# Engineering a nanobody against an AIG2-like domain protein

The target is a gamma-glutamylcyclotransferase AIG2-like domain-containing protein from Cyanobacteriota.

Target sequence: MSSDALCYLFVYGTLKPGERAFASLCEPFAIAAQPAQTIGRLYHLSLGYPAMTTEPGWVQGVLLTLGNTDALVAIDAFEEYYSDRPQSSEYQRSLQTIYDLNQCRLERAWVYTMSLEQVNSSGGLWLPQGYWTEALIL

Starting nanobody, numbered sequentially like the target: QVQLVESGGGLVQPGGSLRLSCAASGFTLEDYIVNWYRQVPGQGLEWVTSIFRGGKTVYADSVKGRFTVSRDNPKSTVSLQMNSLKPEDTGVYYCMAMTRSPYAPTHWGQGTQVTVSS

Here is the predicted structure of the unmutated complex.
């Protein structure tokens, strides 16, 4: 392993363990994974994948500990996040407090979010339980 | 018929080069992320590199500077140029194509053997 610092990422959709993108984008870098939640609202988009906003609410997901920051380069490309062109990005990436299932603070982690405006224009349907899995669309 | 097929594997001496190809038939790779994995004897699958729909590439530390992945969307192919090969690069190499959307299925190739031995 290189001397890169640890990286924390909260995932709630296709990047979660057991979902379609985990094995290629997260698993090669993952040191740890645990159930977690964060503040926001979760939506299912018409193209079949989810997005969360920073609106009040709870989003259920997984806190990943990643062994180096090259993981974020790959995941940014997957999420179409361009740090130099945020207005051209599909998702934004920012740090947010992550909690365990008892709402106790675990860590600050990167989270990919959308604005509510973009969620609405992408056909977003609110998920009141704050939980997404691919089985919801099958 | 929809399939993804690797080719270009073989036996090569340490320090040599190989060029692998991954070709799609029955679908186009243009909207897909293409991943290369390898399976080394006695170990599970190891991610090697990814190339994204916009051409961005990412490499595992063990292959950076030696391997180059590229795509040719009109031909629905992805190539993996492997230079300065080492015995630890020996394994079965698989390509896998996926999109972000669960509505598009993932596709795996059958694998191609690469053996690096003196």
């Amino acid at each position: 392993m290189s001397s890169d610092a640890l990286c924390y990422l909260f995932v709630y959709g296709t990047l979660k363990p057991g979902e379609r993108a985990f094995a290629s984008l997260c698993e090669p870098f993952a040191i740890a994974a645990q159930p977690a939640q964060t503040i926001g609202r979760l939506y299912h988009l018409s193209l079949g994948y989810p997005a969360m906003t920073t609106e009040p609410g709870w989003v259920q997901g997984v806190l990943l500990t990643l062994g180096n920051t090259d993981a974020l380069v790959a995941i940014d490309a997957f999420e179409e996040y361009y740090s130099d062109r945020p207005q051209s990005s599909e998702y934004q990436r920012s740090l947010q407090t992550i909690y365990d299932l008892n709402q106790c603070r675990l860590e600050r982690a990167w989270v990919y979010t959308m604005s509510l405006e973009q969620v609405n224009s992408s056909g977003g349907l609110w998920l009141p339980q704050g939980y997404w899995t691919e089985a919801l669309i099958l | 018929q929809v399939q993804l097929v690797e080719s270009g594997g073989g036996l090569v001496q340490p320090g040599g080069s190989l060029r692998l190809s991954c070709a799609a038939s029955g679908f186009t790779l243009e909207d897909y992320i293409v991943n290369w994995y390898r399976q080394v004897p006695g170990q599970g699958l190891e991610w090697v590199t990814s190339i994204f729909r916009g051409g961005k590439t990412v490499y595992a530390d063990s292959v950076k500077g030696r391997f180059t992945v590229s795509r040719d969307n009109p031909k629905s192919t992805v190539s993996l140029q492997m230079n300065s090969l080492k015995p630890e690069d020996t394994g079965v190499y698989y390509c896998m194509a996926m999109t972000r959307s669960p509505y598009a299925p993932t596709h795996w190739g059958q694998g191609t053997q690469v053996t690096v031995s003196s």

All structures and binding effects described here come from computation rather than measurement.

## CDR3 and the target's loops

Trial 1 is R100K. The binder's Arg100 forms salt bridges with target Glu80 and Glu90, lies against Tyr49, Phe78 and Glu79, and hydrogen-bonds to Tyr49 and the Phe78 backbone. The edit is predicted to be harmless, but with no gain the starting design remains the incumbent. Lysine loses the Tyr49 hydrogen bond and pairs with Glu79 and Glu90, suggesting that either long, positive side chain suits this acidic cluster.

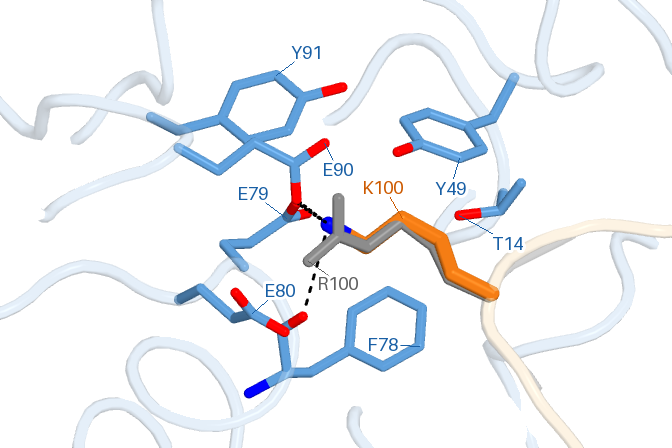
R100K near target Tyr49, Phe78, Glu79, Glu80 and Glu90, with the old side chain gray, the new one orange and target residues blue. The close-ups each come from a single predicted structure, whose polar contacts are dashed; a bond that most other predictions lack is treated as absent in the text.

Trial 2 combines I33S/T99I/P102R. The binder's Ile33 touches target Phe78, while its Thr99 and Pro102 make backbone hydrogen bonds to target Arg20. The proline also rests against target Gly48, Trp132, Glu134 and Ile137. Predicted affinity is lower, and no reliable bound structure emerges. An arginine crowded beside target Arg20 or lost hydrophobic contact with Phe78 could be responsible, but the effects cannot be separated.

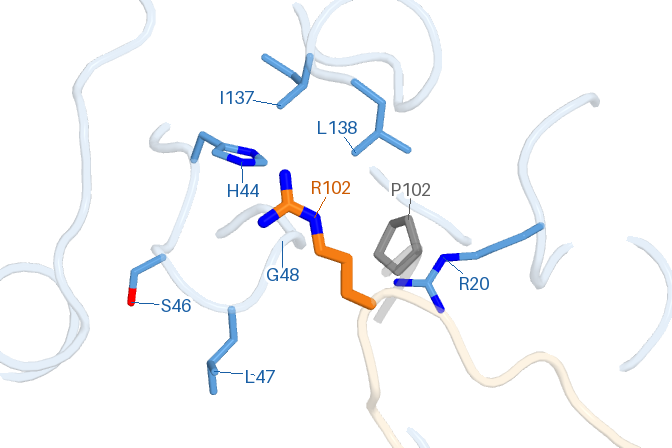
P102R beside target Arg20, Leu47, Gly48 and Ile137.

Trial 3, Y103A, changes a tyrosine that lies against target Leu47, Gly48 and Ile137. It is predicted to weaken binding and is dropped. The variant cannot be placed with confidence, but a methyl group probably covers too little of the surface that the ring occupies.

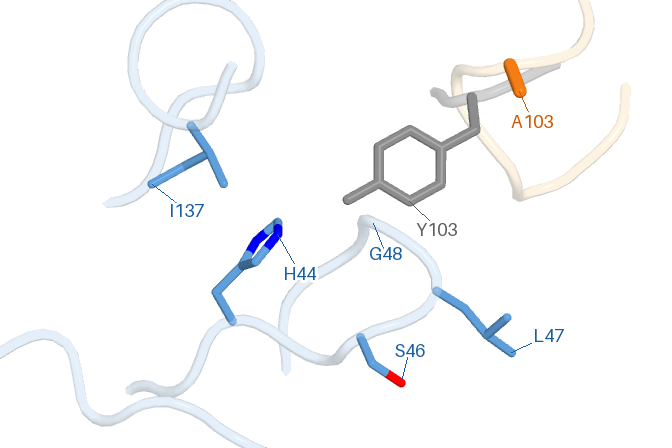
Y103A near target His44, Leu47, Gly48 and Ile137.

Trial 4, P102V, returns to the proline lodged among target Arg20, Gly48, Trp132, Glu134 and Ile137. Predicted affinity is much higher, and the variant becomes the incumbent. Valine keeps the backbone bond to Arg20 and adds a backbone-to-backbone hydrogen bond with Gly48, while the binder's Tyr103 gains a hydrogen bond to target His44. Proline has no amide hydrogen to donate, so valine probably helps by supplying one while remaining compact and nonpolar.

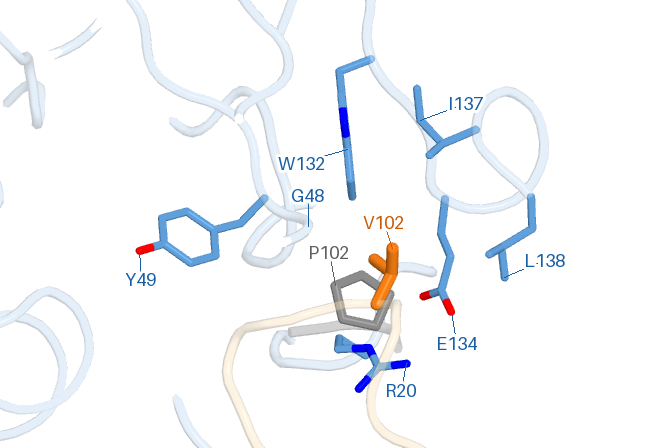
P102V among target Arg20, Gly48, Trp132 and Glu134.

## CDR1 alongside CDR3

Trial 5 adds E30R/I33M/S101T. In the binder, Glu30 has no lasting contact, Ile33 touches target Phe78, and Ser101 hydrogen-bonds to target Arg20 and the Leu47 backbone. The set is predicted to strengthen binding and is carried forward. Met33 now reaches target Leu25 as well, Thr101 keeps both bonds and meets target Gly48, and Arg30 stays unengaged. The binder's Asn35 and Tyr37 also gain contacts with target Ser24, and its Met98 with Phe78. Fuller packing is a plausible cause, though no single edit can take the credit.

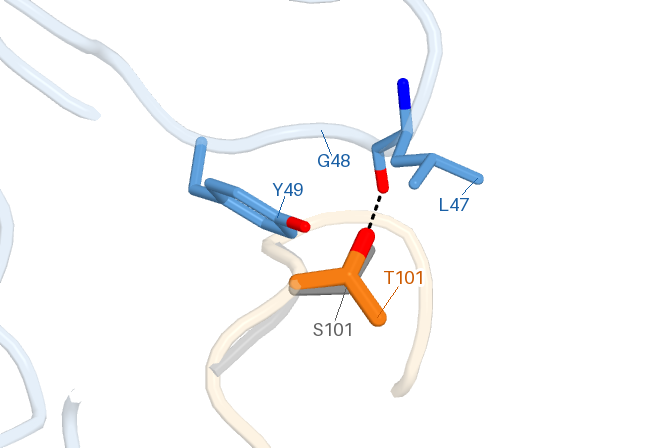
S101T next to target Leu47, Gly48 and Tyr49.

Trial 6, T28L, alters a CDR1 threonine with no persistent target contact. Predicted affinity is essentially unchanged, so the incumbent stays. Leucine finds no partner either, which probably explains the indifference.

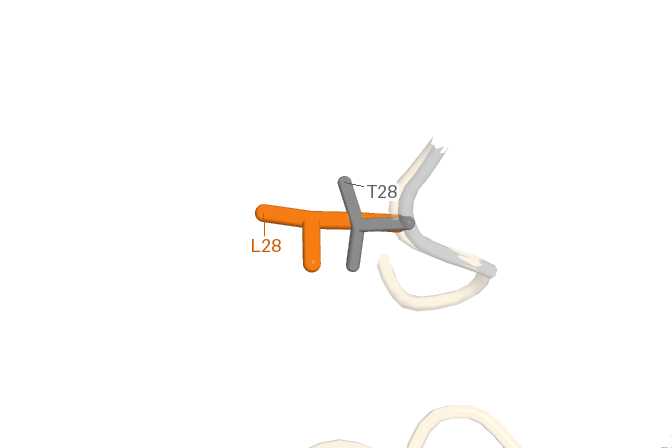
T28L, with no target residue near enough to draw.

Trial 7 is V102Q. The valine bonds to the target's Gly48 backbone and nestles against Gly48, Trp132 and Glu134. The edit is expected to hurt badly, and it leaves no trustworthy model of the complex. Glutamine also has a backbone amide hydrogen, so that feature alone seems insufficient. Its longer, polar side chain probably fits the site poorly.

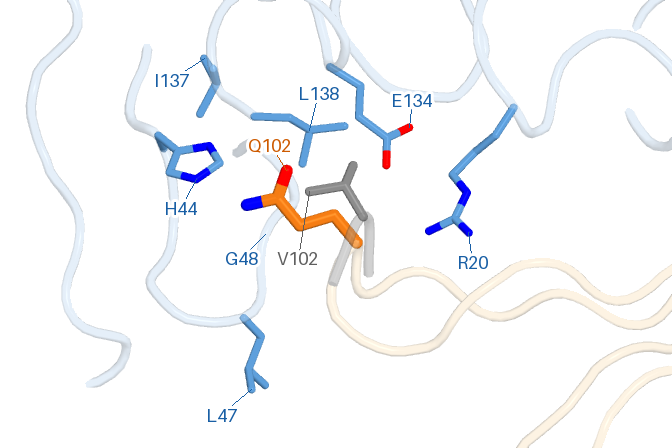
V102Q near target Arg20, Gly48, Glu134 and Leu138.

Trial 8 makes R53N/Y103K/A104F. The binder's Arg53 pairs with target Glu80, its Tyr103 engages target His44, Leu47 and Gly48, and its Ala104 backbone bonds to target Arg20. The variant is far inferior by the score, and its placement is uncertain. Removing the tyrosine ring is a likely contributor, given trial 3, but the lost charge at 53 and added bulk at 104 may also matter.

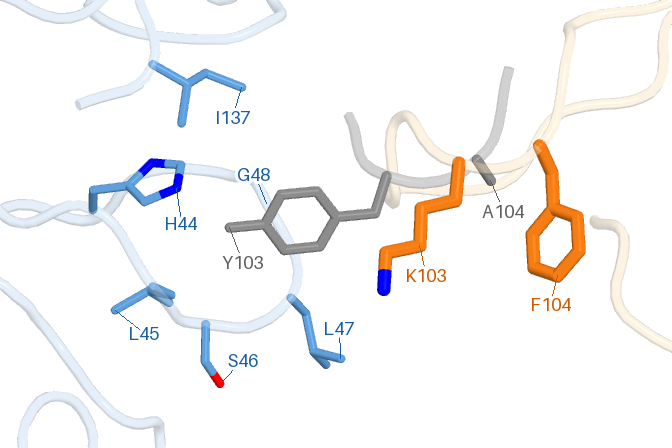
Y103K/A104F beside target His44, Leu47, Gly48 and Ile137.

## The acidic patch and the surrounding contacts

Trial 9 repeats R100K on the current incumbent, where the arginine touches target Tyr49 and Phe78 and pairs with Glu80 and Glu90. The edit is again predicted to be harmless, and is not adopted. Lysine gives up Glu80 but keeps Glu90 and gains a hydrogen bond to the Phe78 backbone, apparently an even trade.

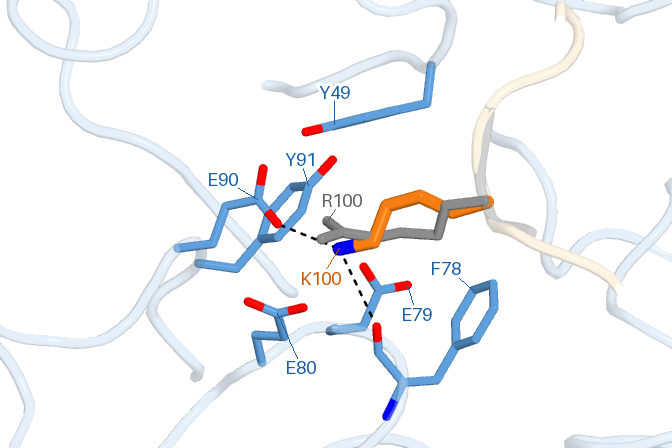
R100K among target Tyr49, Phe78, Glu80 and Glu90.

Trial 10 tests R53K/K56H/R100K. The binder's Arg53 pairs with target Glu80, its Lys56 grazes target Val73 and Ala77, and its Arg100 sits as before. The combination is predicted to be harmful. Lys53 retains the salt bridge, His56 brushes target Ala77, and Lys100 pairs with target Glu90 alone. Since R100K is neutral by itself, the cost probably involves the CDR2 edits, although the contacts offer no clear explanation.

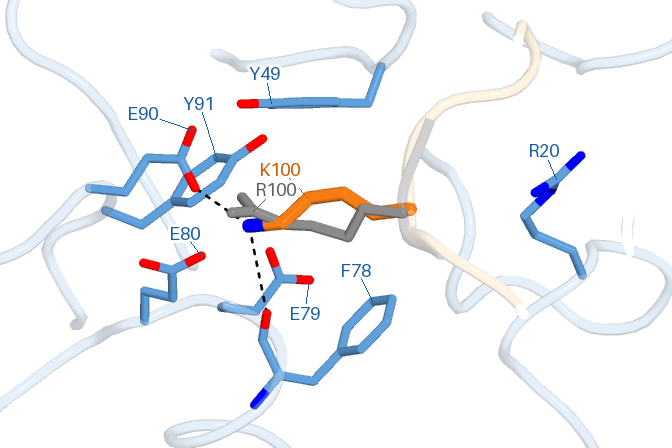
R100K with target Tyr49, Phe78, Glu80 and Glu90.

Trial 11, Y103D, replaces the tyrosine that hydrogen-bonds to target His44 and covers Leu47 and Gly48. Predicted affinity is much lower, with no dependable bound arrangement. Like alanine, aspartate lacks the ring, and it probably pays a further price for bringing a charge against a largely nonpolar surface.

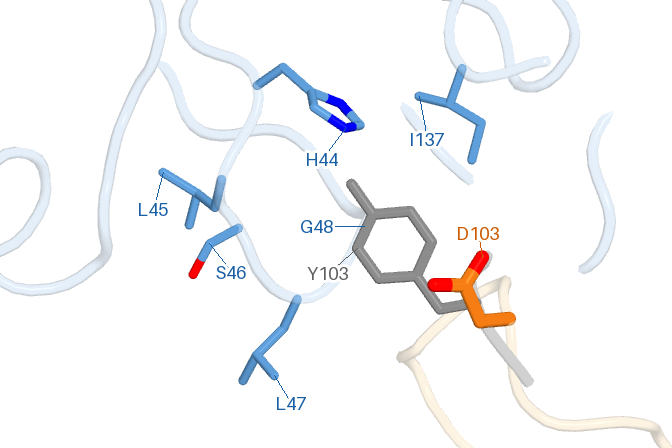
Y103D near target His44, Leu47 and Gly48.

Trial 12 introduces R53Y/T99Y/V102I. The binder's Arg53 pairs with target Glu80, its Thr99 backbone bonds to target Arg20, and its Val102 fits against target Gly48, Trp132 and Glu134. The set is predicted to weaken binding greatly, and the new contacts cannot be read reliably. Even isoleucine may be too large at 102, but the lost salt bridge or the new rings could equally be at fault.

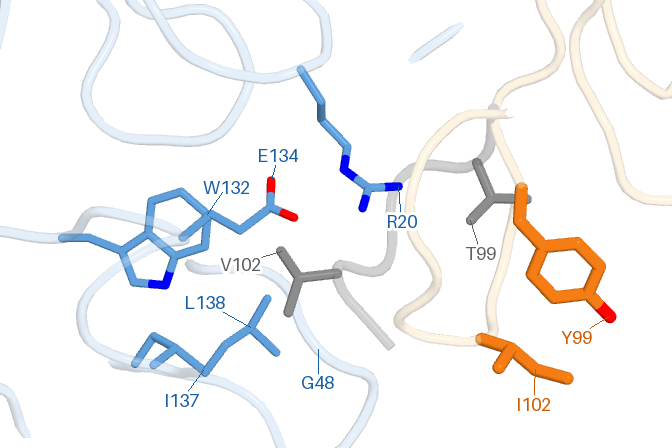
T99Y/V102I laid onto the earlier design's pose, near target Arg20, Gly48, Trp132 and Glu134.

## The surface around target Phe78 and the CDR3 flank

Trial 13 is M33A/R100K/A104L. The binder's Met33 lies on target Leu25 and Phe78, its Arg100 bridges target Glu80 and Glu90, and its Ala104 backbone bonds to target Arg20. The variant is inferior by the score. Ala33 scarcely reaches Phe78, Lys100 loses the Glu80 pairing, and Leu104 keeps the backbone bond. Lost hydrophobic packing at 33 is a reasonable explanation, though that edit is not isolated.

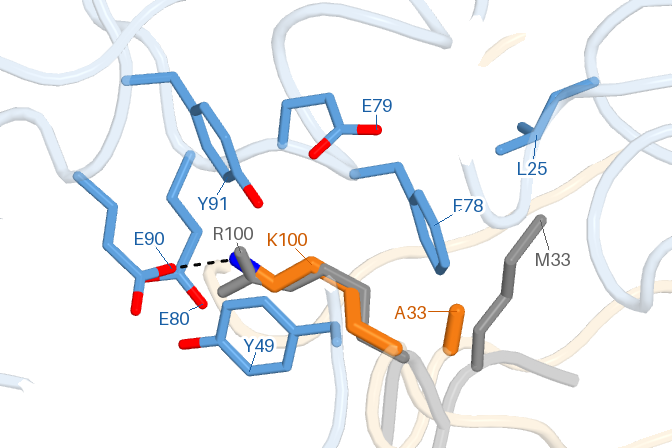
M33A/R100K near target Leu25, Tyr49, Phe78 and Glu90.

Trial 14 makes F52T/P105N/T106N. The binder's Phe52 rests on target Leu25, Ala74, Ala77 and Phe78, while its Pro105 and Thr106 only skim target Arg20. The variant is far superior by the score and becomes the incumbent. Thr52 touches only target Ala77, and both asparagines remain marginal. The binder's Met33 trades target Leu25 for Ala77, its Trp47 gains target Asp70 and Val73, and both Trp47 and Asn35 leave target Ser24. Removing the ring may let the nanobody settle differently, but the contacts do not explain so large a gain or assign it to one edit.

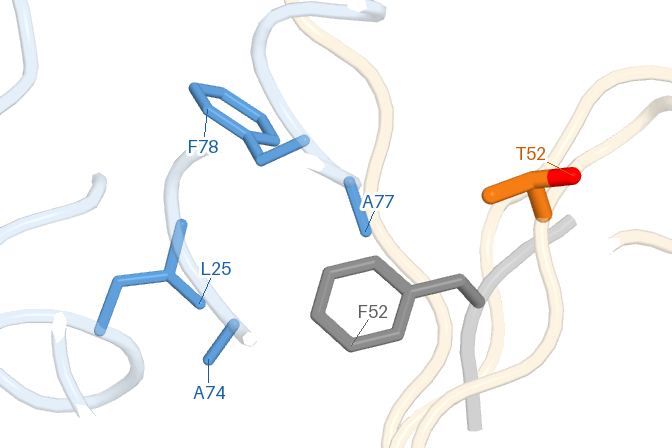
F52T facing target Leu25, Ala74, Ala77 and Phe78.

Trial 15 tests Y59S/R100N/Y103T. The binder's Tyr59 grazes target Asp70 and Val73. Its Arg100 now hydrogen-bonds to target Tyr49 and the Phe78 backbone, touches Glu79 and Tyr91, and pairs with Glu80 and Glu90. Its Tyr103 engages target His44, Leu47, Gly48 and Leu138. The set is predicted to be very harmful. Asn100 still meets target Tyr49 and Phe78 but forms no salt bridge, while Ser59 and Thr103 have no stable partners. The binder's Thr101 also loses target Leu47 and Gly48, so the CDR3 tip seems to loosen despite some new bonds to target Arg20.

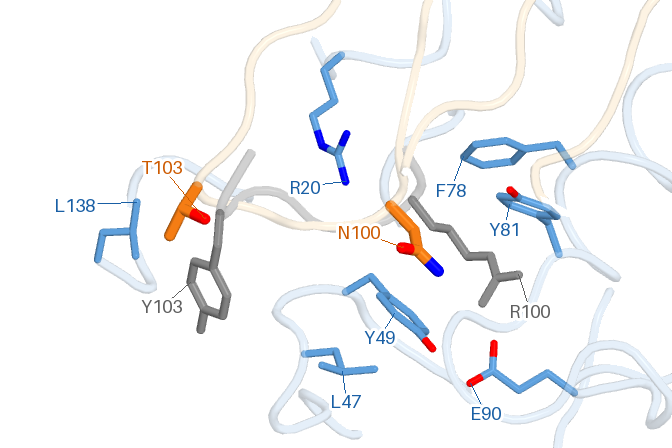
R100N/Y103T near target Arg20, Leu47, Tyr49, Phe78 and Glu90.

Trial 16 combines V58P/R100Y/Y103F. The binder's Val58 touches target Val73, its Arg100 occupies the acidic patch, and its Tyr103 bonds to target His44. Predicted affinity is far lower, and no convincing complex results. Tyrosine cannot replace the salt bridges, phenylalanine lacks a hydrogen-bonding hydroxyl, and proline may distort CDR2. Any of these could contribute.

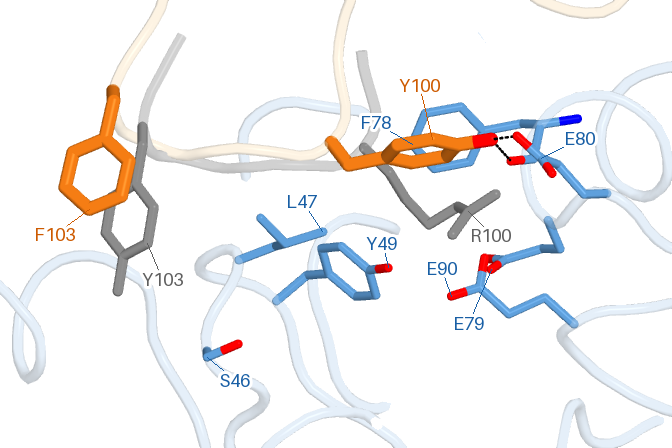
R100Y/Y103F beside target Leu47, Tyr49, Phe78, Glu80 and Glu90.

Trial 17 is R53K/Y59N/R100Y. The binder's Arg53 pairs with target Glu80, its Tyr59 brushes target Asp70 and Val73, and its Arg100 pairs with target Glu80 and Glu90. The edits are expected to hurt severely, and the binding geometry is unresolved. Every variant lacking a positive charge at 100 fares poorly, which suggests that the charge matters, although each carries other edits too.

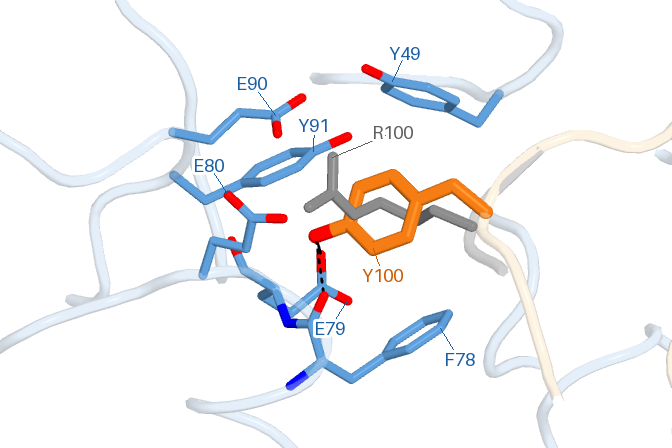
R100Y among target Tyr49, Phe78, Glu79, Glu80 and Glu90.

## The whole interface

The best design is that of trial 14, carrying E30R/I33M/F52T/S101T/P102V/P105N/T106N. Its interface is modelled with confidence, and its predicted affinity is much higher than at the start.

Final sequence: QVQLVESGGGLVQPGGSLRLSCAASGFTLRDYMVNWYRQVPGQGLEWVTSITRGGKTVYADSVKGRFTVSRDNPKSTVSLQMNSLKPEDTGVYYCMAMTRTVYANNHWGQGTQVTVSS

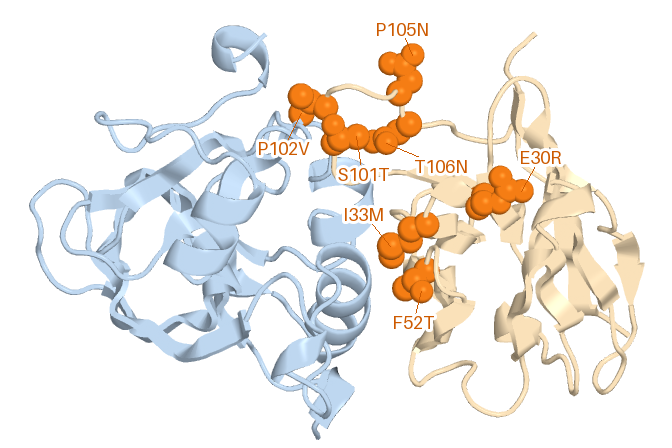
The final complex, with the target pale blue, the binder pale orange and side chains that differ from the start as orange spheres.

The predictions favor a binder anchored by CDR3 positions 100 to 104. Position 100 suits arginine or lysine, facing the target's Glu79, Glu80 and Glu90. Serine or threonine at 101 bonds to the target's Leu47 backbone. Position 102 does best with valine, which combines a compact nonpolar side chain with a backbone able to bond to target Gly48. Position 103 favors tyrosine, covering target Leu47 and reaching His44, while the backbone at 102 and 104 holds target Arg20.

Around this anchor, the predictions favor hydrophobic cover for the target's Leu25, Phe29, Val73, Ala77 and Phe78, supplied by the binder's Met33, Trp47 and Met98. The binder's Arg53 adds a salt bridge to target Glu80. Methionine at 33 and threonine at 52 are supported only as members of their edit groups.

The clearest things to avoid are glutamine at 102 and alanine or aspartate at 103. Combined edits also argue, less directly, against other large residues at 102, an uncharged residue at 53 or 100, and a very small side chain at 33.